User: The target is the DUF5666 domain-containing protein from a Candidatus Brennerbacteria bacterium.

Target sequence: MITSLITTASGEVTEISDRTLTLSKEGDTLTILIKEDTPIYQEIPSEEIEGVPTPVGKKEIEFGEIKIGDKVNISCQLKVDGSLEGVDVMVLP

Starting minibinder: GEKSISAKVGKDTSIEATVYFNDDGTVSAEIEISKFGPPPIIIANNVPKDDLKTALRNLAPKLKSDQKKALELALSLL

Predicted structure:
């Protein structure tokens, strides 16, 4: 029985196939399944307006908007078979 | 009970791991590997010990270099 087994993964998207993202960071690669119900966000950098910092925002995007070369942070469920399923995806600016 | 490890692995990789052994045979754990995501944390809550071992053994071959070695050090606690 698995109650909760979570890992984070980050890197640059180097391959996209059938809702699977391959991330690369410093020579290591990981492949992560992104189900249709997994939320995907684009981080919106804060901009300083009249000396008051704007809070960092995000907007929800579709899987098809993710591109090779995007930098992402993904919270993943780590399965017993060693596979990774995304819980949420954040595309970085 | 509790087991932990803190070690440098190769040039720029480190591992910090703590495993708590629960009375019901499950384990809770925090495993941080410096080059595995920012911060590269694996968090287990009340996972059967053998399931955690199996998950980590199946993950390790997907990693190369010092991250695989770091994960194997965490496995040694189990």
């Amino acid at each position: 029985m698995i109650t909760s087994l979570i890992t984070t993964a980050s890197g640059e998207v180097t391959e996209i196939s059938d809702r699977t993202l391959t991330l690369s960071k410093e020579g290591d690669t990981l492949t992560i399944l992104i189900k249709e119900d997994t939320p995907i966000y684009q981080e919106i950098p804060s901009e300083e307006i009249e000396g008051v910092p704007t809070p960092v925002g995000k907007k929800e995007i579709e899987f098809g908007e993710i591109k090779i070369g995007d930098k992402v942070n993904i919270s993943c469920q780590l399965k017993v078979d060693g596979s990774l399923e995304g819980v949420d995806v954040m595309v970085l600016p | 009970g509790e087991k932990s490890i803190s070690a440098k692995v190769g040039k720029d990789t480190s591992i910090e791991a703590t495993v708590y052994f629960n009375d019901d045979g499950t384990v809770s754990a925090e495993i941080e590997i410096s080059k595995f995501g920012p911060p590269p944390i694996i968090i287990a809550n009340n996972v059967p010990k053998d399931d955690l071992k199996t998950a980590l053994r199946n993950l390790a071959p997907k990693l190369k270099s010092d991250q695989k070695k770091a994960l194997e050090l965490a496995l040694s606690l189990l």

Every structure and outcome here is predicted rather than measured.

Is the binder's G37E variant predicted to bind worse than the starting design?

Reply: Yes, far worse. Loop residue Gly37 grazes the target's Ser10 and Lys25, while glutamate only brushes Lys25. The loop may need glycine's flexibility. The starting design remains the current lead.

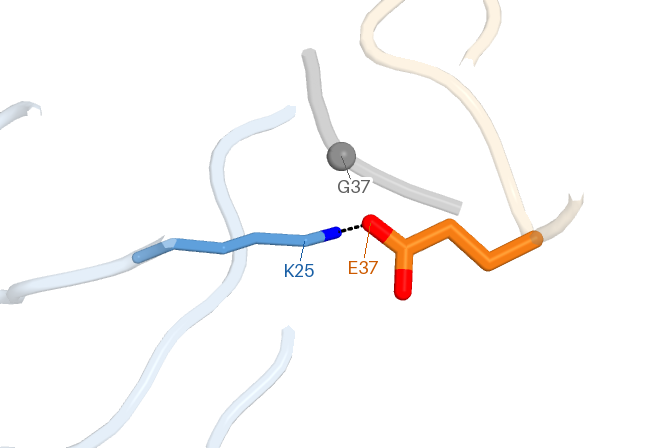
G37E near target Lys25, with the old binder overlaid on the new pose (old side chain gray, new orange, target residues blue). The close-ups each come from a single predicted structure, whose polar contacts are dashed; the discussion ignores those that don't recur across predictions.

User: Do F36Y and A55W together compromise predicted binding?

Reply: Yes, severely. In the lead, loop residue Phe36 has no stable target contact, and Ala55 in helix 1 rests against the target's Leu78 and Val80. The mutant cannot be placed reliably. Tryptophan may be too bulky, but neither mutation is isolated.

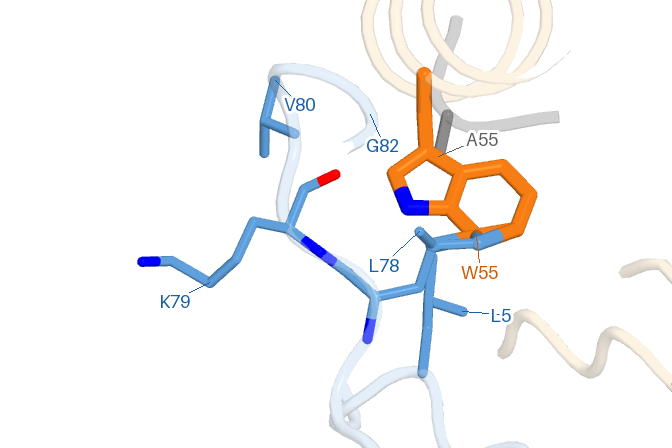
A55W with target Leu5, Leu78 and Val80.

User: Is the design with N45Q and A55Q a weaker or stronger partner?

Reply: Much weaker, the predictions suggest. The lead's Asn45, in strand 4, pairs backbones with target Ser4, whereas this design has no dependable bound arrangement. Polar glutamine may suit Ala55's hydrophobic site poorly, though either mutation could be responsible.

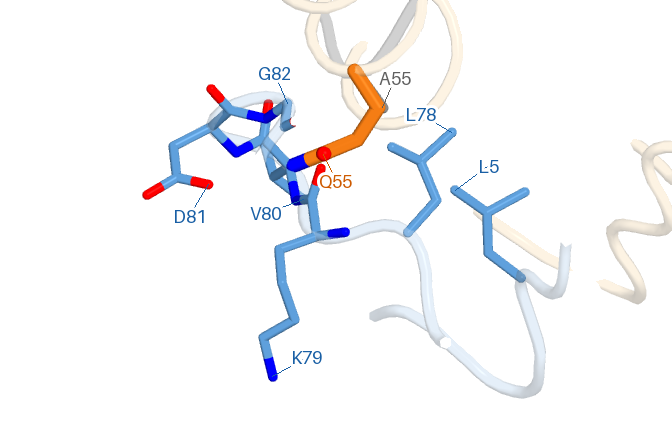
A55Q overlaid on the earlier pose, with target Leu78, Val80 and Asp81.

User: Say whether P40A with L52F raises predicted binding.

Reply: It does, and this becomes the current lead. In strand 4, Pro40 only skims target Thr8, while alanine forms a backbone hydrogen bond with it, plausibly through the amide hydrogen that proline lacks. In helix 1, Phe52 keeps leucine's hydrophobic contact with target Leu5. The credit cannot be divided.

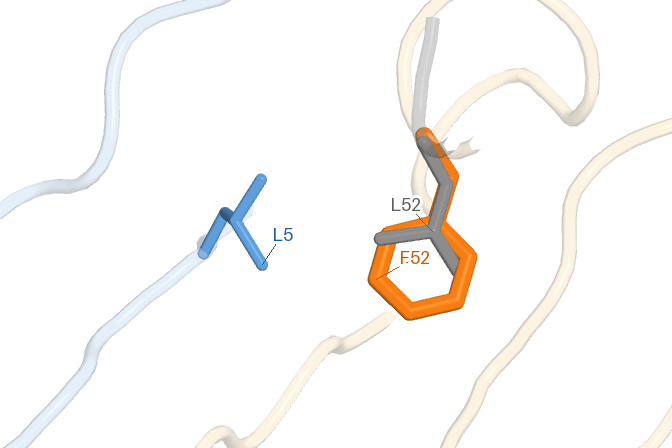
L52F beside target Leu5.

User: Rate P38A with A55I as positive, negative, or null for predicted affinity.

Reply: Strongly negative, most likely. The lead's loop residue Pro38 lies against target Asp28 and Leu30, but the mutant finds no convincing placement. Isoleucine may crowd Ala55's site, although the loop mutation clouds that reading.

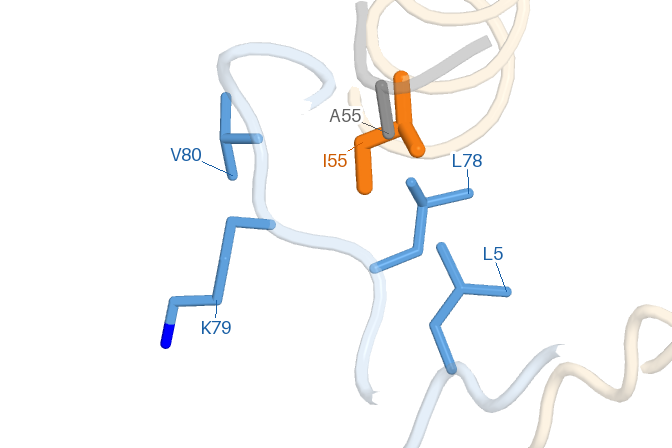
A55I with target Leu5, Leu78 and Val80.

User: Classify the design with A44L and Q67Y as affinity-enhancing, affinity-reducing, or neutral.

Reply: Sharply affinity-reducing, as modelled. Ala44 in strand 4 lightly touches target Ser4 and Leu5, and leucine presses on Leu5. Position 67 in helix 2 just grazes target Asp28 either way. Binder Asn46 loses its hydrogen bond to target Ile2's backbone, perhaps because the strand is disturbed.

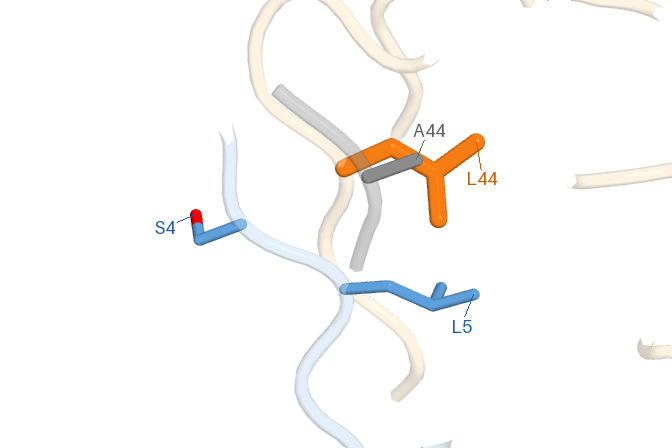
A44L beside target Ser4 and Leu5.

User: Is P38L worse at binding than the current lead?

Reply: No, it is predicted to be about equivalent, and is not kept. Leucine trades proline's contacts with target Asp28 and Leu30 for Lys25, and binder Asn46 loses its bond to target Ile2. The changes may offset each other.

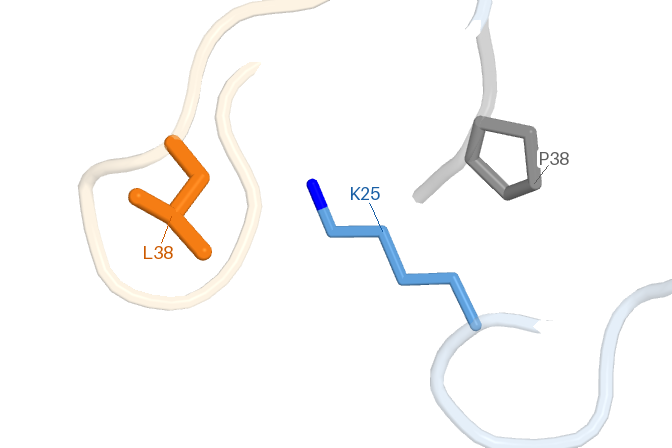
P38L near target Lys25, with the old binder overlaid on the new pose.

User: Does I41L compromise predicted binding?

Reply: No, it roughly matches the lead, which stays. This strand 4 residue keeps its backbone bond to target Thr7 and its pairing with Thr8, though another bond to Thr8 goes. Binder Lys64 gains contact with target Asp28, while binder Asn46 loses its Ile2 bond. The backbone probably matters most here.

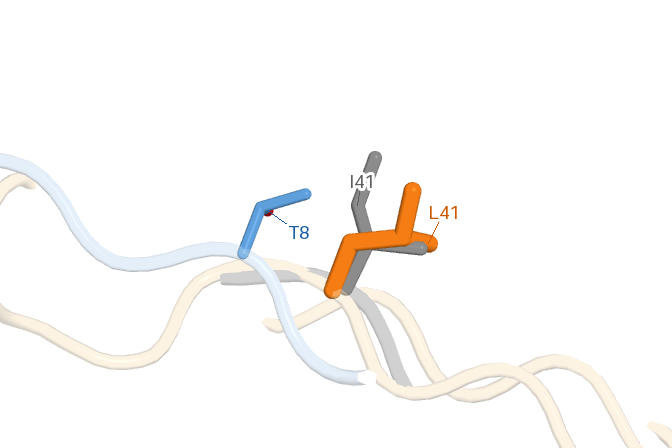
I41L beside target Thr8.

User: Is the I42S design a weaker or stronger partner?

Reply: Far weaker, it appears from the prediction. Ile42 in strand 4 skims target Leu5, Ile6 and Thr7. Serine hydrogen-bonds to Thr7, but binder Asn46 loses contacts with target Met1 and Ile2. The new bond may not repay losing a hydrophobic, strand-favoring side chain.

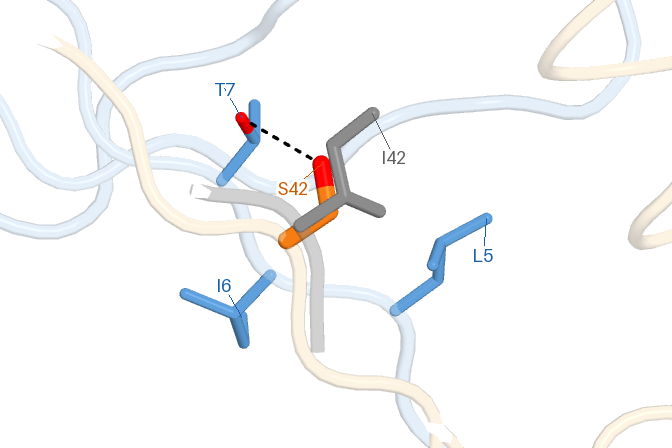
I42S with target Leu5, Ile6 and Thr7.

User: Say whether A44L alone raises binding.

Reply: It doesn't; it greatly lowers predicted binding. Alanine sits lightly by target Ser4 and Leu5, whereas the leucine design cannot be positioned with confidence. This mutation is therefore harmful even without Q67Y.

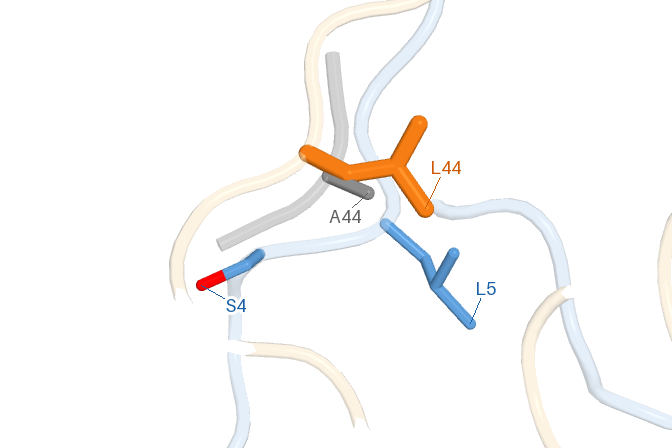
A44L with target Ser4 and Leu5.

User: Rate A44V as positive, negative, or null for predicted affinity.

Reply: Very negative, most likely. Even valine leaves the binding mode uncertain, which suggests little room beside target Ser4 and Leu5.

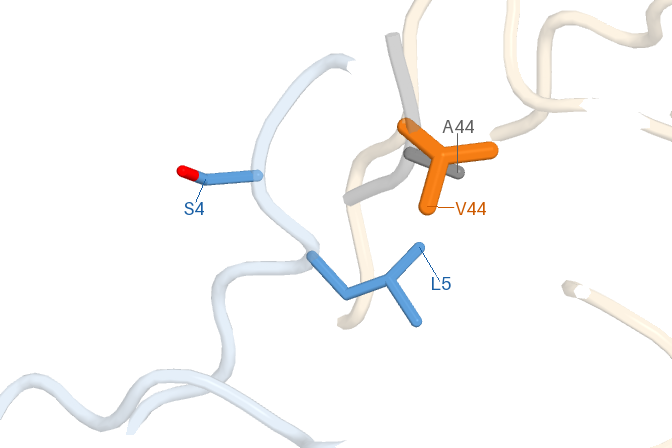
A44V beside target Ser4 and Leu5.

User: Classify P38T as affinity-enhancing, affinity-reducing, or neutral.

Reply: Neutral, by prediction, so the lead stands. Threonine gives up proline's contacts with target Asp28 and Leu30 and makes no lasting replacements. The contacts don't explain why this costs so little.

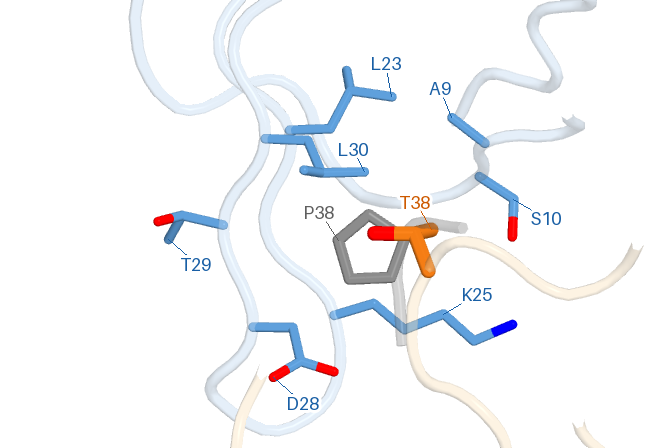
P38T with target Ser10, Leu23, Asp28 and Leu30.

User: Is L56K expected to bind worse than the current lead?

Reply: Yes, much worse. Leu56 in helix 1 only brushes target Leu78, yet the lysine design has no reliable placement. Leucine may support the binder's own core, where a charge would be unwelcome.

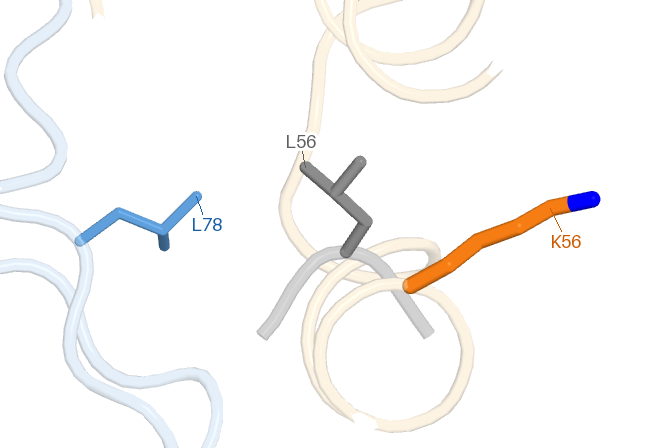
L56K near target Leu78.

User: Does P39F compromise binding?

Reply: No, it's a predicted improvement and becomes the current lead. Loop residue Pro39 rests on target Leu30, while phenylalanine also reaches Thr7, Ala9 and Leu84. Binder Ile42 now settles against target Thr7 too. The ring seems to fill a largely nonpolar patch that proline leaves open.

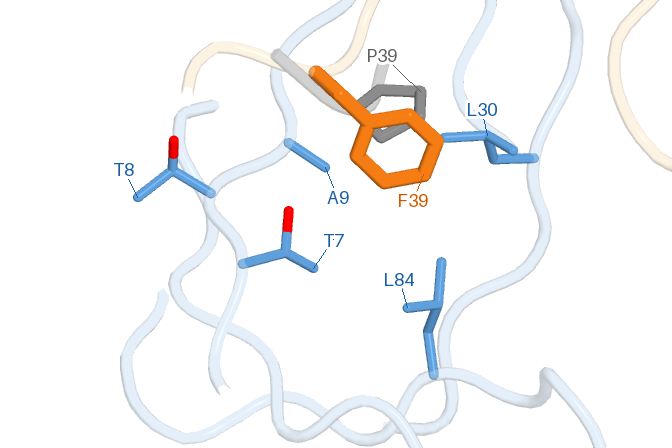
P39F with target Thr7, Ala9, Leu30 and Leu84.

User: Is the Q67L design a weaker or stronger partner?

Reply: Weaker, as modelled. Glutamine grazes target Asp28, whereas leucine lies against it, probably a poor match for a charged group. Binder Lys35 gains a salt bridge to Asp28, but binder Pro38 exchanges its contacts with target Ser10, Asp28 and Leu30 for a backbone bond to Lys25.

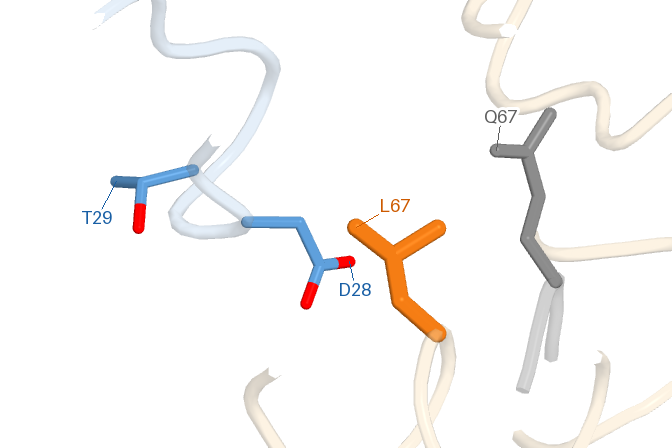
Q67L with target Asp28 and Thr29.

User: Say whether D51E raises binding.

Reply: It doesn't; predicted binding is flat, and Asp51 stays. Both acidic side chains in helix 1 lean on target Val80, so the extra length apparently adds nothing.

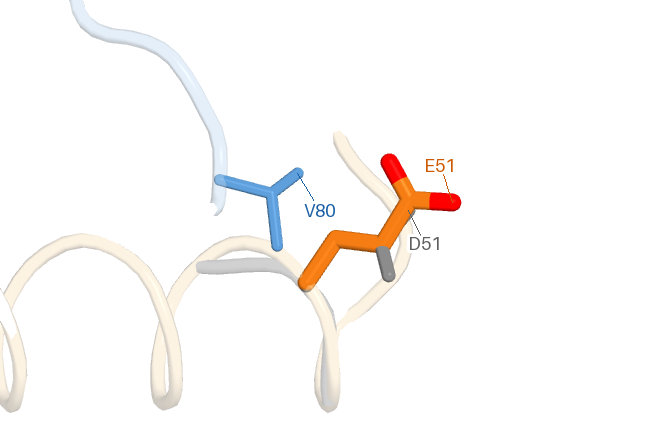
D51E beside target Val80.

User: Rate P38I as positive, negative, or null for predicted affinity.

Reply: Positive, most likely, making this the current lead. Isoleucine keeps proline's backbone bond with target Ser10 and its contacts with Asp28 and Leu30, and adds Leu23 and Thr29. Binder Lys62 and Leu63 also close onto target Leu30. Being both hydrophobic and branched near the backbone may set isoleucine apart from leucine and threonine, though those designs lack Phe39.

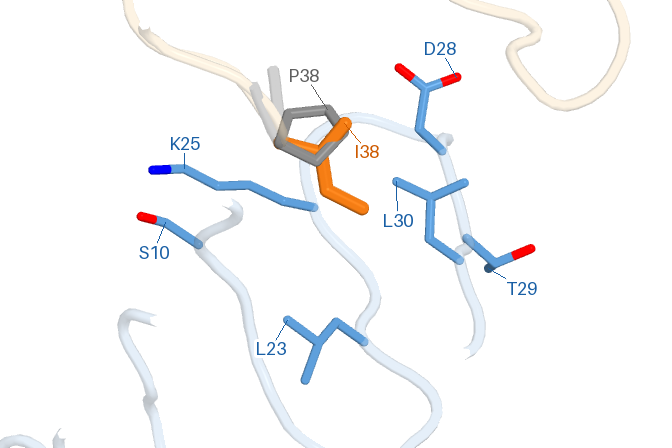
P38I with target Ser10, Leu23, Asp28, Thr29 and Leu30.

User: Classify A44M with L59A as affinity-enhancing, affinity-reducing, or neutral.

Reply: Strongly affinity-reducing, by prediction. Met44 presses on target Leu5, which alanine only skims, and position 59 in helix 1 still meets target Leu78. Binder Phe39 loses target Ala9, binder Ile42 loses target Thr7, and binder Asn45 loses a hydrogen bond to target Ser4. Crowding at 44 would fit the other designs, but shrinking Leu59 may contribute.

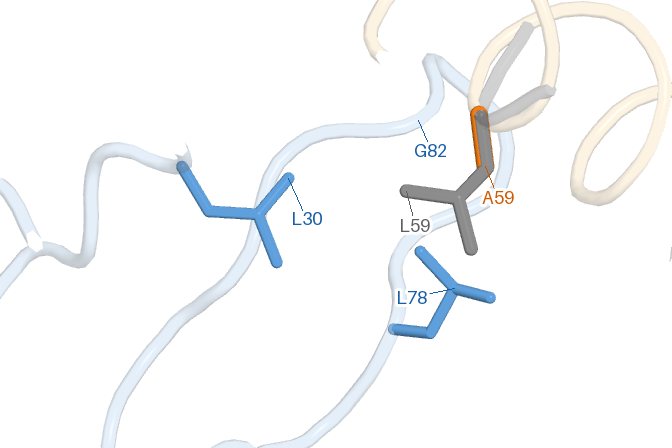
L59A with target Leu30, Leu78 and Gly82.

User: Is F39Y predicted to bind worse than the current lead?

Reply: Yes, far worse. Tyrosine holds none of phenylalanine's contacts with target Thr7, Ala9, Leu30 and Leu84, and binder Lys62 and Leu63 come off Leu30. Binder Ile41 gains a backbone bond to target Thr8, evidently too little to compensate. The nonpolar patch probably cannot accommodate the hydroxyl.

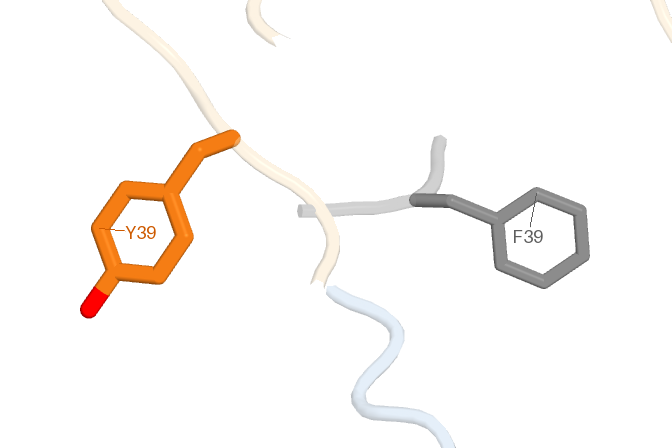
F39Y, with the old binder overlaid on the new pose and no target residue close enough to draw.

User: Which design is best overall?

Reply: The one carrying P38I, P39F, P40A and L52F, which is predicted to bind far better than the start.

Final sequence: GEKSISAKVGKDTSIEATVYFNDDGTVSAEIEISKFGIFAIIIANNVPKDDFKTALRNLAPKLKSDQKKALELALSLL

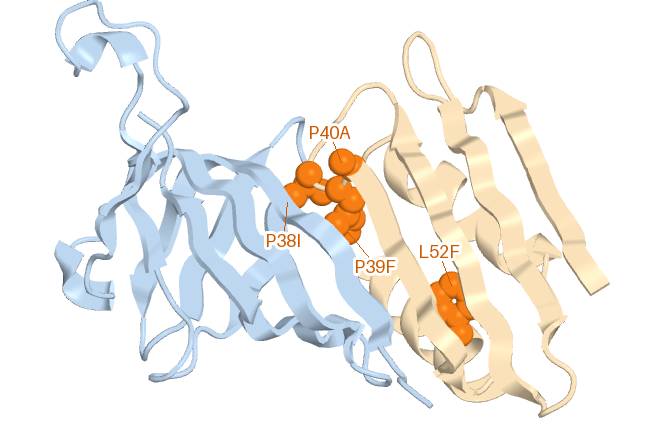
The final complex, with the target pale blue, the binder pale orange and the mutated side chains as orange spheres.

User: What does this target want from a binder?

Reply: The predictions favor a paired strand flanked by hydrophobic contacts. Binder Ala40, Ile41, Ile43 and Asn45 bond backbone to backbone with target Thr8, Ile6 and Ser4. In the preceding loop, they favor isoleucine at 38 and phenylalanine at 39, both reaching target Leu30. Helix 1 sets nonpolar Phe52, Ala55 and Leu59 against the target's Leu5, Leu78 and Val80 surface.

They also favor keeping binder Gly37, a small Ala44, and hydrophobic Ile42 and Leu56, although several of these hardly meet the target. Ala55 is probably best left small, though it never changes alone. They disfavor tyrosine at 39, bulk at 44, serine at 42, glutamate at 37, lysine at 56 and leucine at 67.